Antibody Fv variants against an antibiotic biosynthesis monooxygenase

Target, an antibiotic biosynthesis monooxygenase from Chloroflexota (possibly a single domain): MEVPIVITEVAIFTALPGKDDQLGHAILQGLDIVRQHSECITAHATRCIEQPGRYMVNIVWTSLEAHTVDFRGGPLFPQWRGYIDGLIEGSAEIFHYQPF

Starting Fv, with heavy and light chains each numbered sequentially: VH: QVQLVQSGAEVKKPGASVKLSCKASGYTSIEAFDHWVRQAPGQSLEWLGWISVDRGRTQYSQKFQDRVTITRDTSARTSYMELSSLRSGDTAVYFCARAYFLSLSGPFDYWGKGTLVTVSS VL: DIQMTQSPDSLAVSLGERATINCKSSQSLYDDYGGRYSLAWYQQKPGQPPKVLIYWASKRYSGVPDRFSASGSGTDFTLTISSLQAADVAVYYCHQSFSLPWTFGQGTKVEIK

A model of the two together, with the target as the first chain:
């Protein structure tokens, strides 16, 4: 039996040296773009206590497809990238979680 | 576990159509994609398209998009692939495969046993 | 379309010896946002569907024995069987899911020498 579920995206970002506060502000501004997506249920960010400049973004999507196809292939993704590109070290660490 | 149960072998003449089925049994999540992949005798695998389990959205290989239609009956937990205007080069085993991680490059987690389609005059 | 080229086409290896299969893509498979390679490896035995071994170029799928390992970056990827067993006789395929259409390599047949 197939059951509808919501999906939580967890994305970890690490700021480039000297960019800790800039990245935090950029994430908060960028999440306003993400929240415009009709399939985004909630979005928020938290800052790692032990490691300044490390941020966790939690976004609840109506489905995995809503994030991985619709958002990633849609017009909001480049706008989101525009806030965070140039501020992060390496790549985002991204995983998706479902209820159990 | 999920099992993908495919319909039986088909023999068709050129110009005909074939519609194959793939039923999911066991516990599943609607956060999945059913893919169709074929394998001609002695050859590699060739991707035809996918349908999302949740919304029924489809994406087709450009090579096949004029001839392939993938659909789904959610209440029956069954995906279908229809290939029209068959020709001898369409003789192959047709697999359905289920993936949960489409845009994050996740793998095809589960595969059906395949359905042989033979196109001969 | 992304071309996936495997080498060799066939490989004969003595039981307990190392088997190495290479796969080359016609363009990079790297997702610079998520930091992952969209490359998987499949095993297919005669009369059976493929079975996933590796995803994200190097991550072993659940339940796959640790004698299977994989590495690679950019356009060059490798699957290694560290100690070949009789059960490993199969055709192995690499597969990219970076760009539509999804494409497979031509396959590498592994046999016991």
């Amino acid at each position: 039996m197939e059951v509808p579920i919501v999906i939580t995206e967890v994305a970890i970002f690490t700021a480039l040296p000297g960019k800790d506060d800039q990245l935090g502000h950029a994430i908060l501004q960028g999440l306003d773009i993400v929240r415009q997506h009709s399939e985004c249920i909630t979005a928020h960010a938290t800052r790692c206590i032990e490691q300044p400049g490390r941020y966790m973004v939690n976004i609840v999507w109506t489905s995995l497809e809503a994030h991985t196809v619709d958002f990633r292939g849609g017009p909001l993704f480049p706008q989101w990238r525009g806030y965070i590109d140039g501020l992060i070290e390496g790549s985002a660490e991204i995983f998706h979680y479902q209820p159990f | 576990q999920v099992q993908l149960v495919q319909s039986g072998a088909e023999v068709k003449k050129p110009g005909a159509s074939v519609k194959l089925s793939c039923k999911a049994s066991g516990y599943t999540s609607i956060e999945a994609f059913d893919h169709w992949v074929r394998q001609a005798p002695g050859q590699s695998l060739e991707w035809l398209g996918w349908i999302s389990v949740d919304r029924g959205r489809t994406q087709y290989s450009q090579k096949f998009q004029d001839r392939v239609t993938i659909t789904r009956d959610t209440s029956a937990r069954t995906s279908y692939m229809e290939l029209s205007s068959l020709r001898s080069g369409d003789t192959a085993v047709y697999f359905c495969a289920r993936a949960y991680f489409l845009s994050l490059s996740g793998p095809f987690d589960y595969w059906g046993k395949g359905t042989l389609v033979t196109v001969s005059s | 379309d992304i071309q996936m080229t495997q080498s060799p086409d066939s490989l004969a290896v003595s039981l307990g010896e190392r088997a190495t299969i290479n796969c080359k893509s016609s363009q990079s498979l790297y997702d610079d946002y998520g930091g992952r390679y969209s490359l998987a490896w499949y095993q297919q035995k005669p009369g059976q569907p493929p079975k996933v071994l590796i995803y994200w170029a190097s991550k072993r799928y659940s339940g796959v024995p640790d004698r299977f390992s994989a590495s690679g970056s950019g356009t060059d990827f490798t699957l290694t069987i560290s100690s070949l067993q009789a059960a490993d006789v199969a055709v192995y395929y690499c597969h990219q899911s970076f760009s539509l259409p999804w494409t497979f390599g031509q396959g590498t047949k592994v046999e016991i020498k």

Every structure and binding effect described here came from computation, and none was measured.

Trial 1. Heavy I30M left predicted binding about level with the parent (the best design so far, here the starting Fv). In CDR-H1, Ile30 had rested against target Glu2, and the longer methionine also reached target Val3 and Pro4. Covering more of this possibly mobile N-terminus brought no evident benefit, and Ile30 stayed.

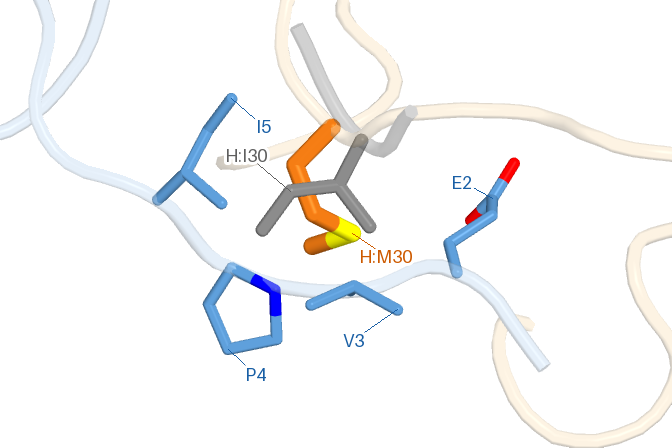
Heavy I30M beside target Glu2, Val3 and Pro4, with the old side chain gray, the new one orange and target residues blue. Only one of the repeated predictions is pictured each time, with dashes for its possible hydrogen bonds; the text goes by what most predictions agree on, which may be fewer bonds.

Trial 2. The heavy D54Q + F101L variant was predicted to bind tighter and became the parent. In CDR-H2, Asp54 had grazed target Thr62 and Ser63, whereas Gln54 brushed target Val3 and Ile5. In CDR-H3, Leu101 settled against target Leu64, which Phe101 had only skimmed. Better nonpolar packing or less negative charge near an acidic surface may have helped, but neither change was tested alone.

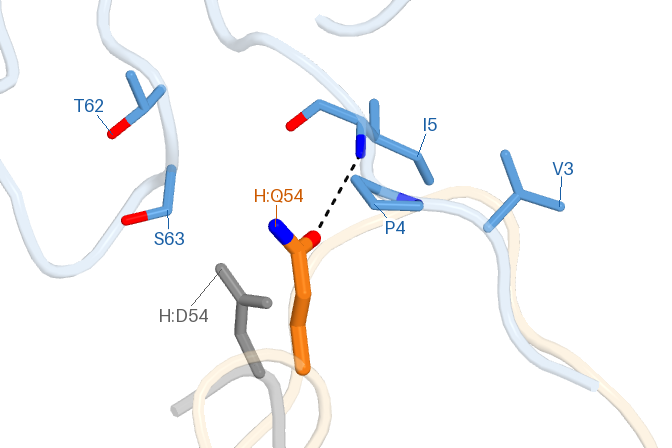
Heavy D54Q with target Val3, Ile5, Thr62 and Ser63.

Trial 3. Light Y33V was strongly destabilizing for modelled binding and was dropped. Tyr33, in CDR-L1, had nestled among target Phe13, Phe77, Trp80, Arg81, Ile84 and Ile94, hydrogen-bonding to Trp80 and pairing backbones with target Ala92. The variant could not be placed reliably, so its contacts were unknown. Valine was presumably too short to fill this largely aromatic pocket.

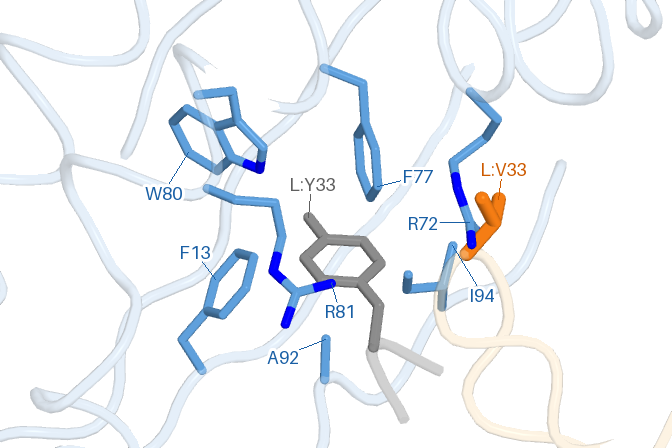
Light Y33V, laid onto the parent's pose, with target Phe13, Phe77, Trp80, Arg81 and Ile94.

Trial 4. With light Y30R, the predicted interaction was undermined, and Tyr30 was kept. Both tyrosine and arginine at this CDR-L1 position made only glancing contact with target Ser91, so the contacts did not explain the loss.

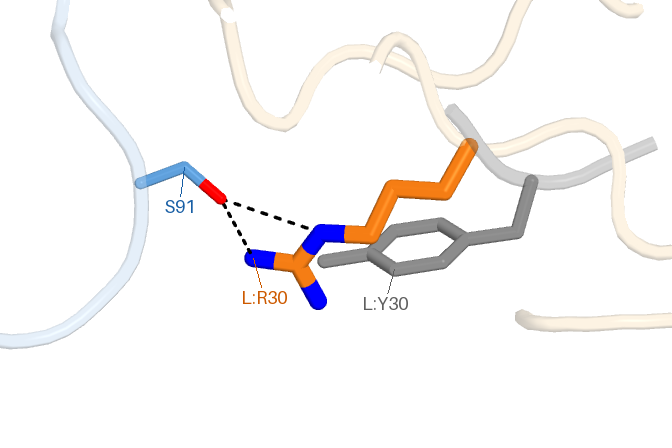
Light Y30R near target Ser91.

Trial 5. Light G34D was a predicted improvement on the parent and was carried forward. Gly34 had lain at the fringe of target Ser91 and Ala92, while aspartate gave CDR-L1 a side chain that leaned on target Ile94. Its negative charge may also have suited nearby target Arg72, although no salt bridge appeared.

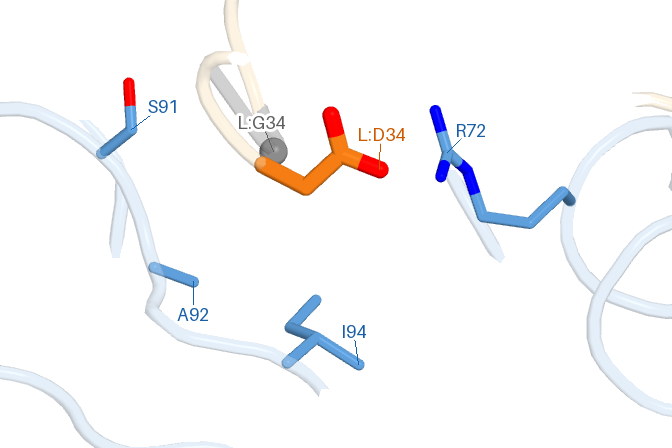
Light G34D with target Arg72, Ser91, Ala92 and Ile94.

Trial 6. The heavy S103T variant and the parent were predicted to bind about equally. Ser103, in CDR-H3, had made no lasting target contact, while threonine, with its extra methyl group, met target Leu64. The added contact seemed too minor to matter, and serine stayed.

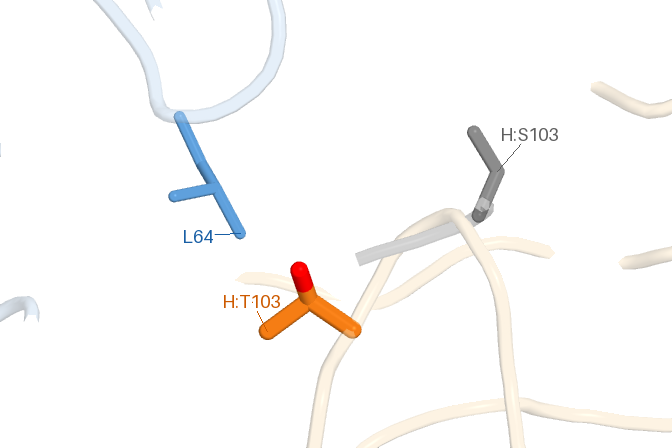
Heavy S103T near target Leu64, with the parent laid onto the new pose.

Trial 7. Light G35L was heavily destabilizing for predicted binding and was rejected. Leucine pressed against target Ser91, which Gly35 had just brushed, and the hydrogen bonds to that serine from light Tyr30 and the light Asp32 backbone disappeared. A side chain here probably crowded CDR-L1 or disfavored a turn that glycine allowed.

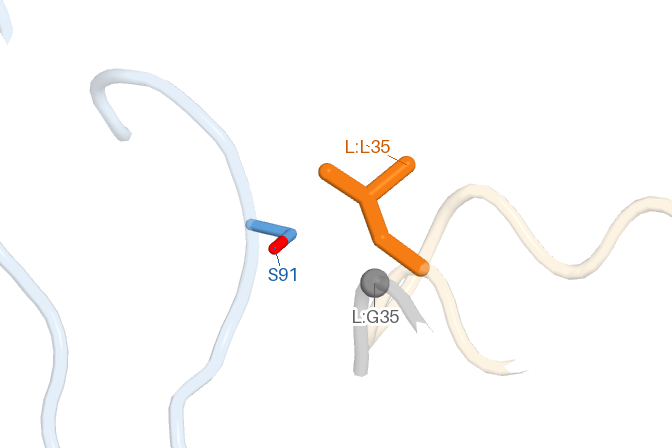
Light G35L beside target Ser91.

Trial 8. After heavy L102Y, the modelled interaction was essentially undisturbed, and the parent stood. Leu102, in CDR-H3, had skimmed target Leu64, and tyrosine found no stable partner. The salt bridge from heavy Arg55 to target Glu65 also went, suggesting that neither contact contributed much.

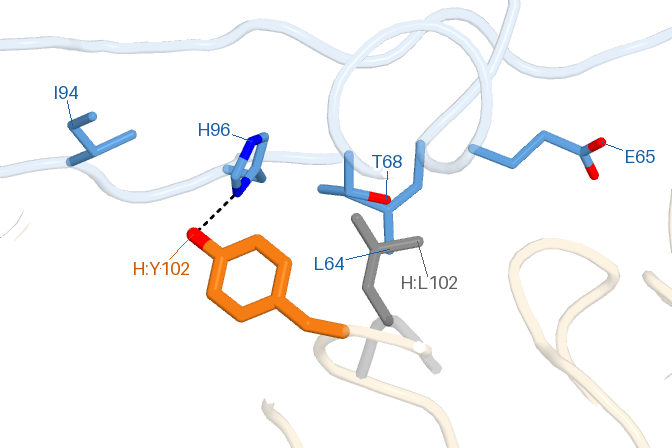
Heavy L102Y with target Leu64, Glu65 and Thr68.

Trial 9. Heavy S103K + light G35I was a large predicted regression, and neither change was kept. Heavy Lys103 reached target Thr68, where serine had lacked a partner. Light Ile35 lay against target Ser91 and Glu93 and paired backbones with target Ala92, but light Asp32 again lost its backbone bond to that serine. The resemblance to trial 7 pointed toward light position 35, without excluding the lysine.

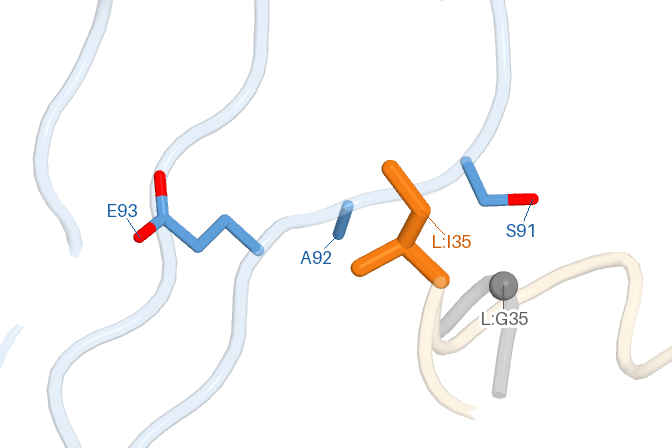
Light G35I with target Ser91, Ala92 and Glu93.

Trial 10. The light Y33D variant was predicted to bind far more weakly and was discarded. Aspartate kept the backbone bond to target Ala92, still touched target Arg72 and Phe77, and formed a salt bridge with target Arg81. It gave up tyrosine's contacts with target Phe13, Trp80 and Ile94. As with valine, a short side chain apparently could not replace the ring, even with a charge partner.

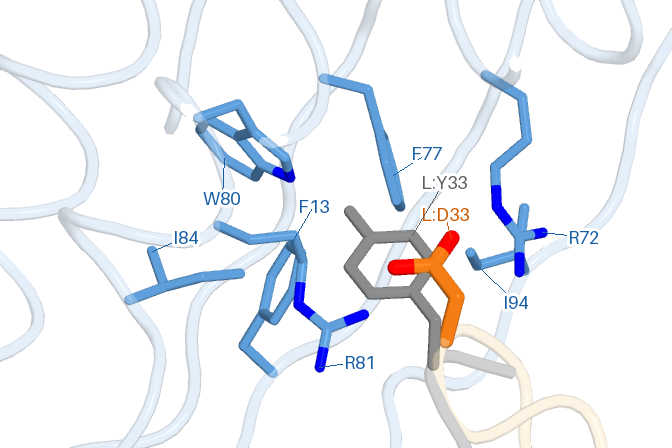
Light Y33D among target Phe13, Arg72, Phe77, Trp80, Arg81 and Ile94.

Trial 11. Heavy R55N was destabilizing for computed binding, so arginine stayed. In CDR-H2, Arg55 had formed salt bridges with target Glu39 and Glu65 and touched target Ser63. Asparagine managed only a hydrogen bond to Glu65. Since that bridge had seemed dispensable in trial 8, the cost may have come from losing reach and positive charge across the wider acidic patch.

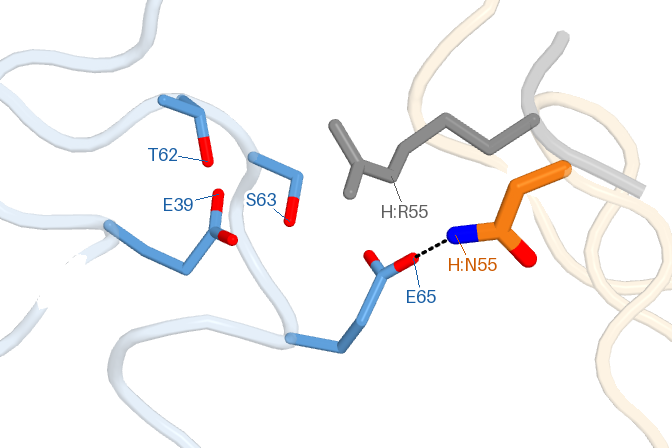
Heavy R55N with target Glu39, Ser63 and Glu65.

Trial 12. Heavy P107G reinforced the predicted interaction, and the variant became the parent. Neither residue at this CDR-H3 position held any contact with the target. Elsewhere, heavy Phe33 gained contact with target Leu64 and heavy Trp50 with target Glu65, while the heavy Arg55 bridge to that glutamate lapsed. Removing the rigid proline may have let the heavy loops settle more closely.

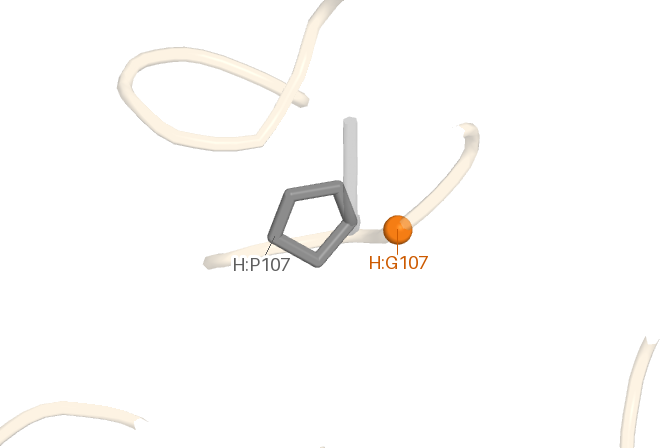
Heavy P107G, with no target residue near enough to be drawn.

Trial 13. Light D34Y was a steep predicted regression from the parent and was set aside. Tyrosine touched target Ile94 as aspartate had, but heavy Phe33 and Trp50 lost their newly gained contacts, and heavy Glu31 lost a backbone hydrogen bond to target Gln98. The bulkier, uncharged side chain may have disturbed how the whole Fv sat.

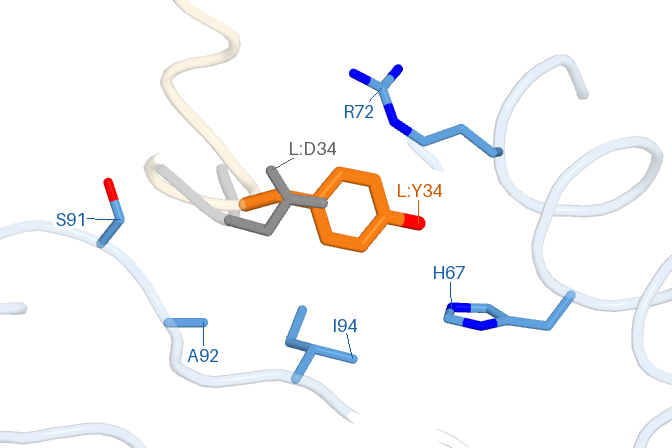
Light D34Y with target His67, Arg72 and Ile94.

Trial 14. The light G35P variant was expected to bind much more weakly than the parent, so glycine remained. Gly35 now formed a backbone hydrogen bond with target Ser91. Proline merely rested against that serine, and light Asp32 lost its own bond to it. With no amide hydrogen and a constrained backbone, proline probably distorted the same turn as leucine and isoleucine.

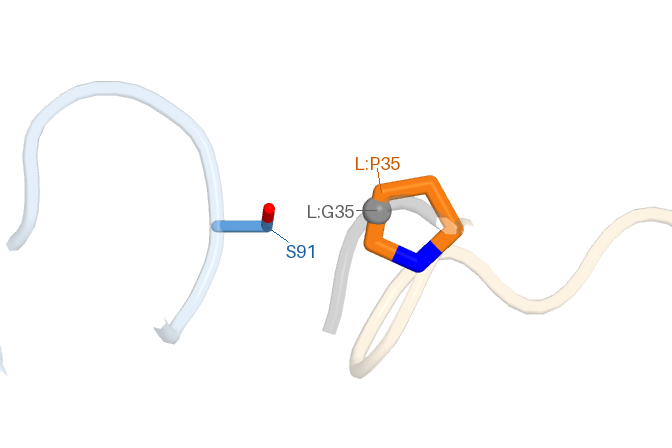
Light G35P beside target Ser91.

Trial 15. Light D34F was strongly destabilizing for predicted binding and was not adopted. Phenylalanine kept aspartate's contact with target Ile94 and added target His67 and Arg72. However, light Tyr33 lost target Phe13, and light Gly35 lost its bond to target Ser91. The ring seemed to gain contacts at its neighbors' expense.

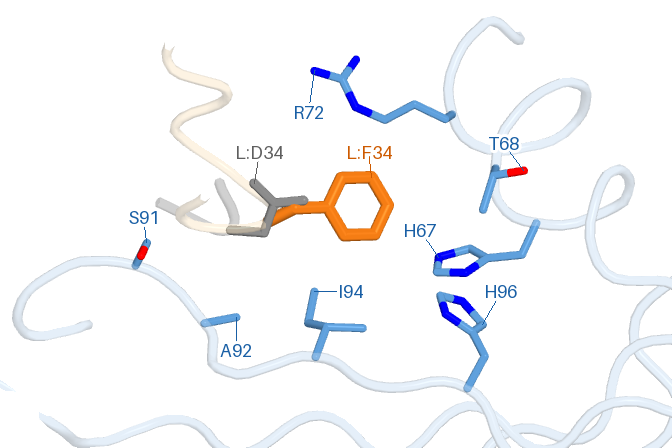
Light D34F with target His67, Arg72, Ser91 and Ile94.

Trial 16. With light Y30G + D34A, the modelled interaction was severely undermined, and both changes were dropped. Gly30 lost tyrosine's hydrogen bond to target Ser91, and Ala34 only grazed target Ser91, Ala92 and Ile94. The Fv shifted, pulling heavy Glu31 off target Leu64 and heavy Gln54 off target Ile5. Trimming both side chains may have loosened CDR-L1, but their effects could not be separated.

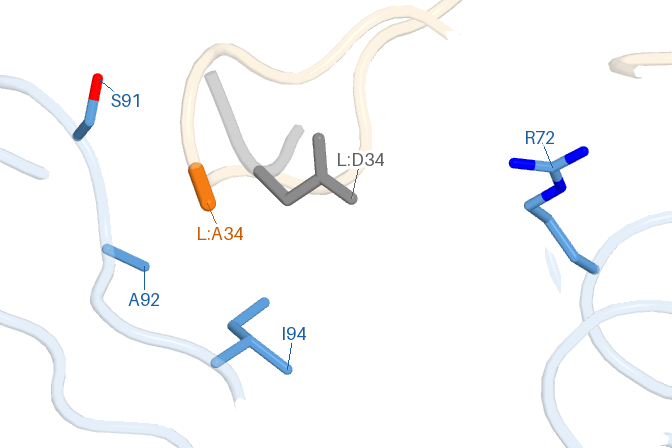
Light D34A with target Arg72, Ser91, Ala92 and Ile94.

Trial 17. Heavy R57Y was a large predicted regression, and arginine was retained. In CDR-H2, Arg57 had lain along target Glu65 and formed a salt bridge with target Asp70. Tyrosine hydrogen-bonded to target Glu39 instead, and the pose moved, taking heavy Glu31 and Phe33 away from target Leu64. The charge pair had probably helped hold the heavy chain in place.

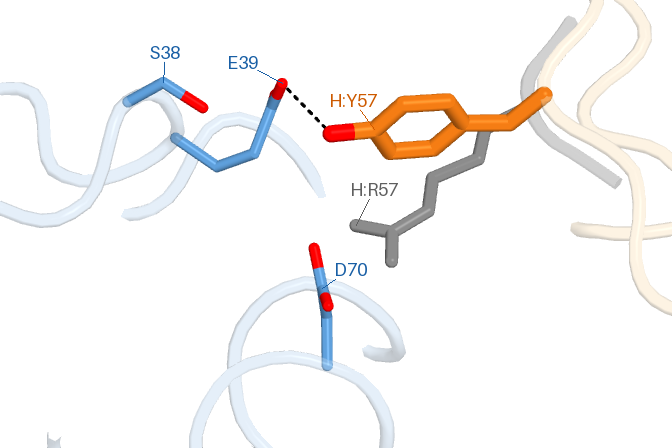
Heavy R57Y with target Ser38, Glu39 and Asp70, with the parent laid onto the new pose.

The best design overall came from trial 12 and carried heavy D54Q + F101L + P107G and light G34D. It was predicted to bind far better than the starting Fv, with a confidently modelled interface.

Final sequence: VH: QVQLVQSGAEVKKPGASVKLSCKASGYTSIEAFDHWVRQAPGQSLEWLGWISVQRGRTQYSQKFQDRVTITRDTSARTSYMELSSLRSGDTAVYFCARAYLLSLSGGFDYWGKGTLVTVSS VL: DIQMTQSPDSLAVSLGERATINCKSSQSLYDDYDGRYSLAWYQQKPGQPPKVLIYWASKRYSGVPDRFSASGSGTDFTLTISSLQAADVAVYYCHQSFSLPWTFGQGTKVEIK

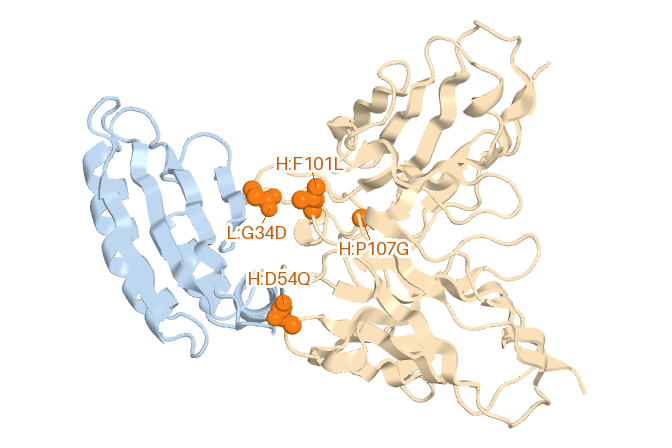
The whole final complex, with the target pale blue, the binder pale orange and side chains that differ from the start as orange spheres.

On the light chain, the predictions favored a large aromatic, Tyr33, in the pocket formed by target Phe13, Phe77, Trp80, Arg81 and Ile94. Around it, they favored Tyr30 and a side-chain-free Gly35 bonding to target Ser91, and a compact, acidic Asp34 against target Ile94. Light Asp31 and Asp32 paired with target Arg72 and Arg81, though neither was varied.

On the heavy chain, they favored long, positive side chains facing the target's acidic patch: Arg57 at target Glu65 and Asp70, and less clearly Arg55, which had no steady contact in the final model. Heavy Phe33 and Trp50 covered target Leu64 and Glu65, apparently helped by a flexible Gly107. Heavy Gln54 and Leu101 were supported only as a pair.

The predictions argued against shrinking light Tyr33, placing a ring at light 34, replacing light Gly35 or removing either CDR-H2 arginine. Added contact alone, as with heavy Met30 or Thr103, gave no predicted gain, and new contacts that came at the cost of CDR-L1's bonds to target Ser91 went with large predicted losses.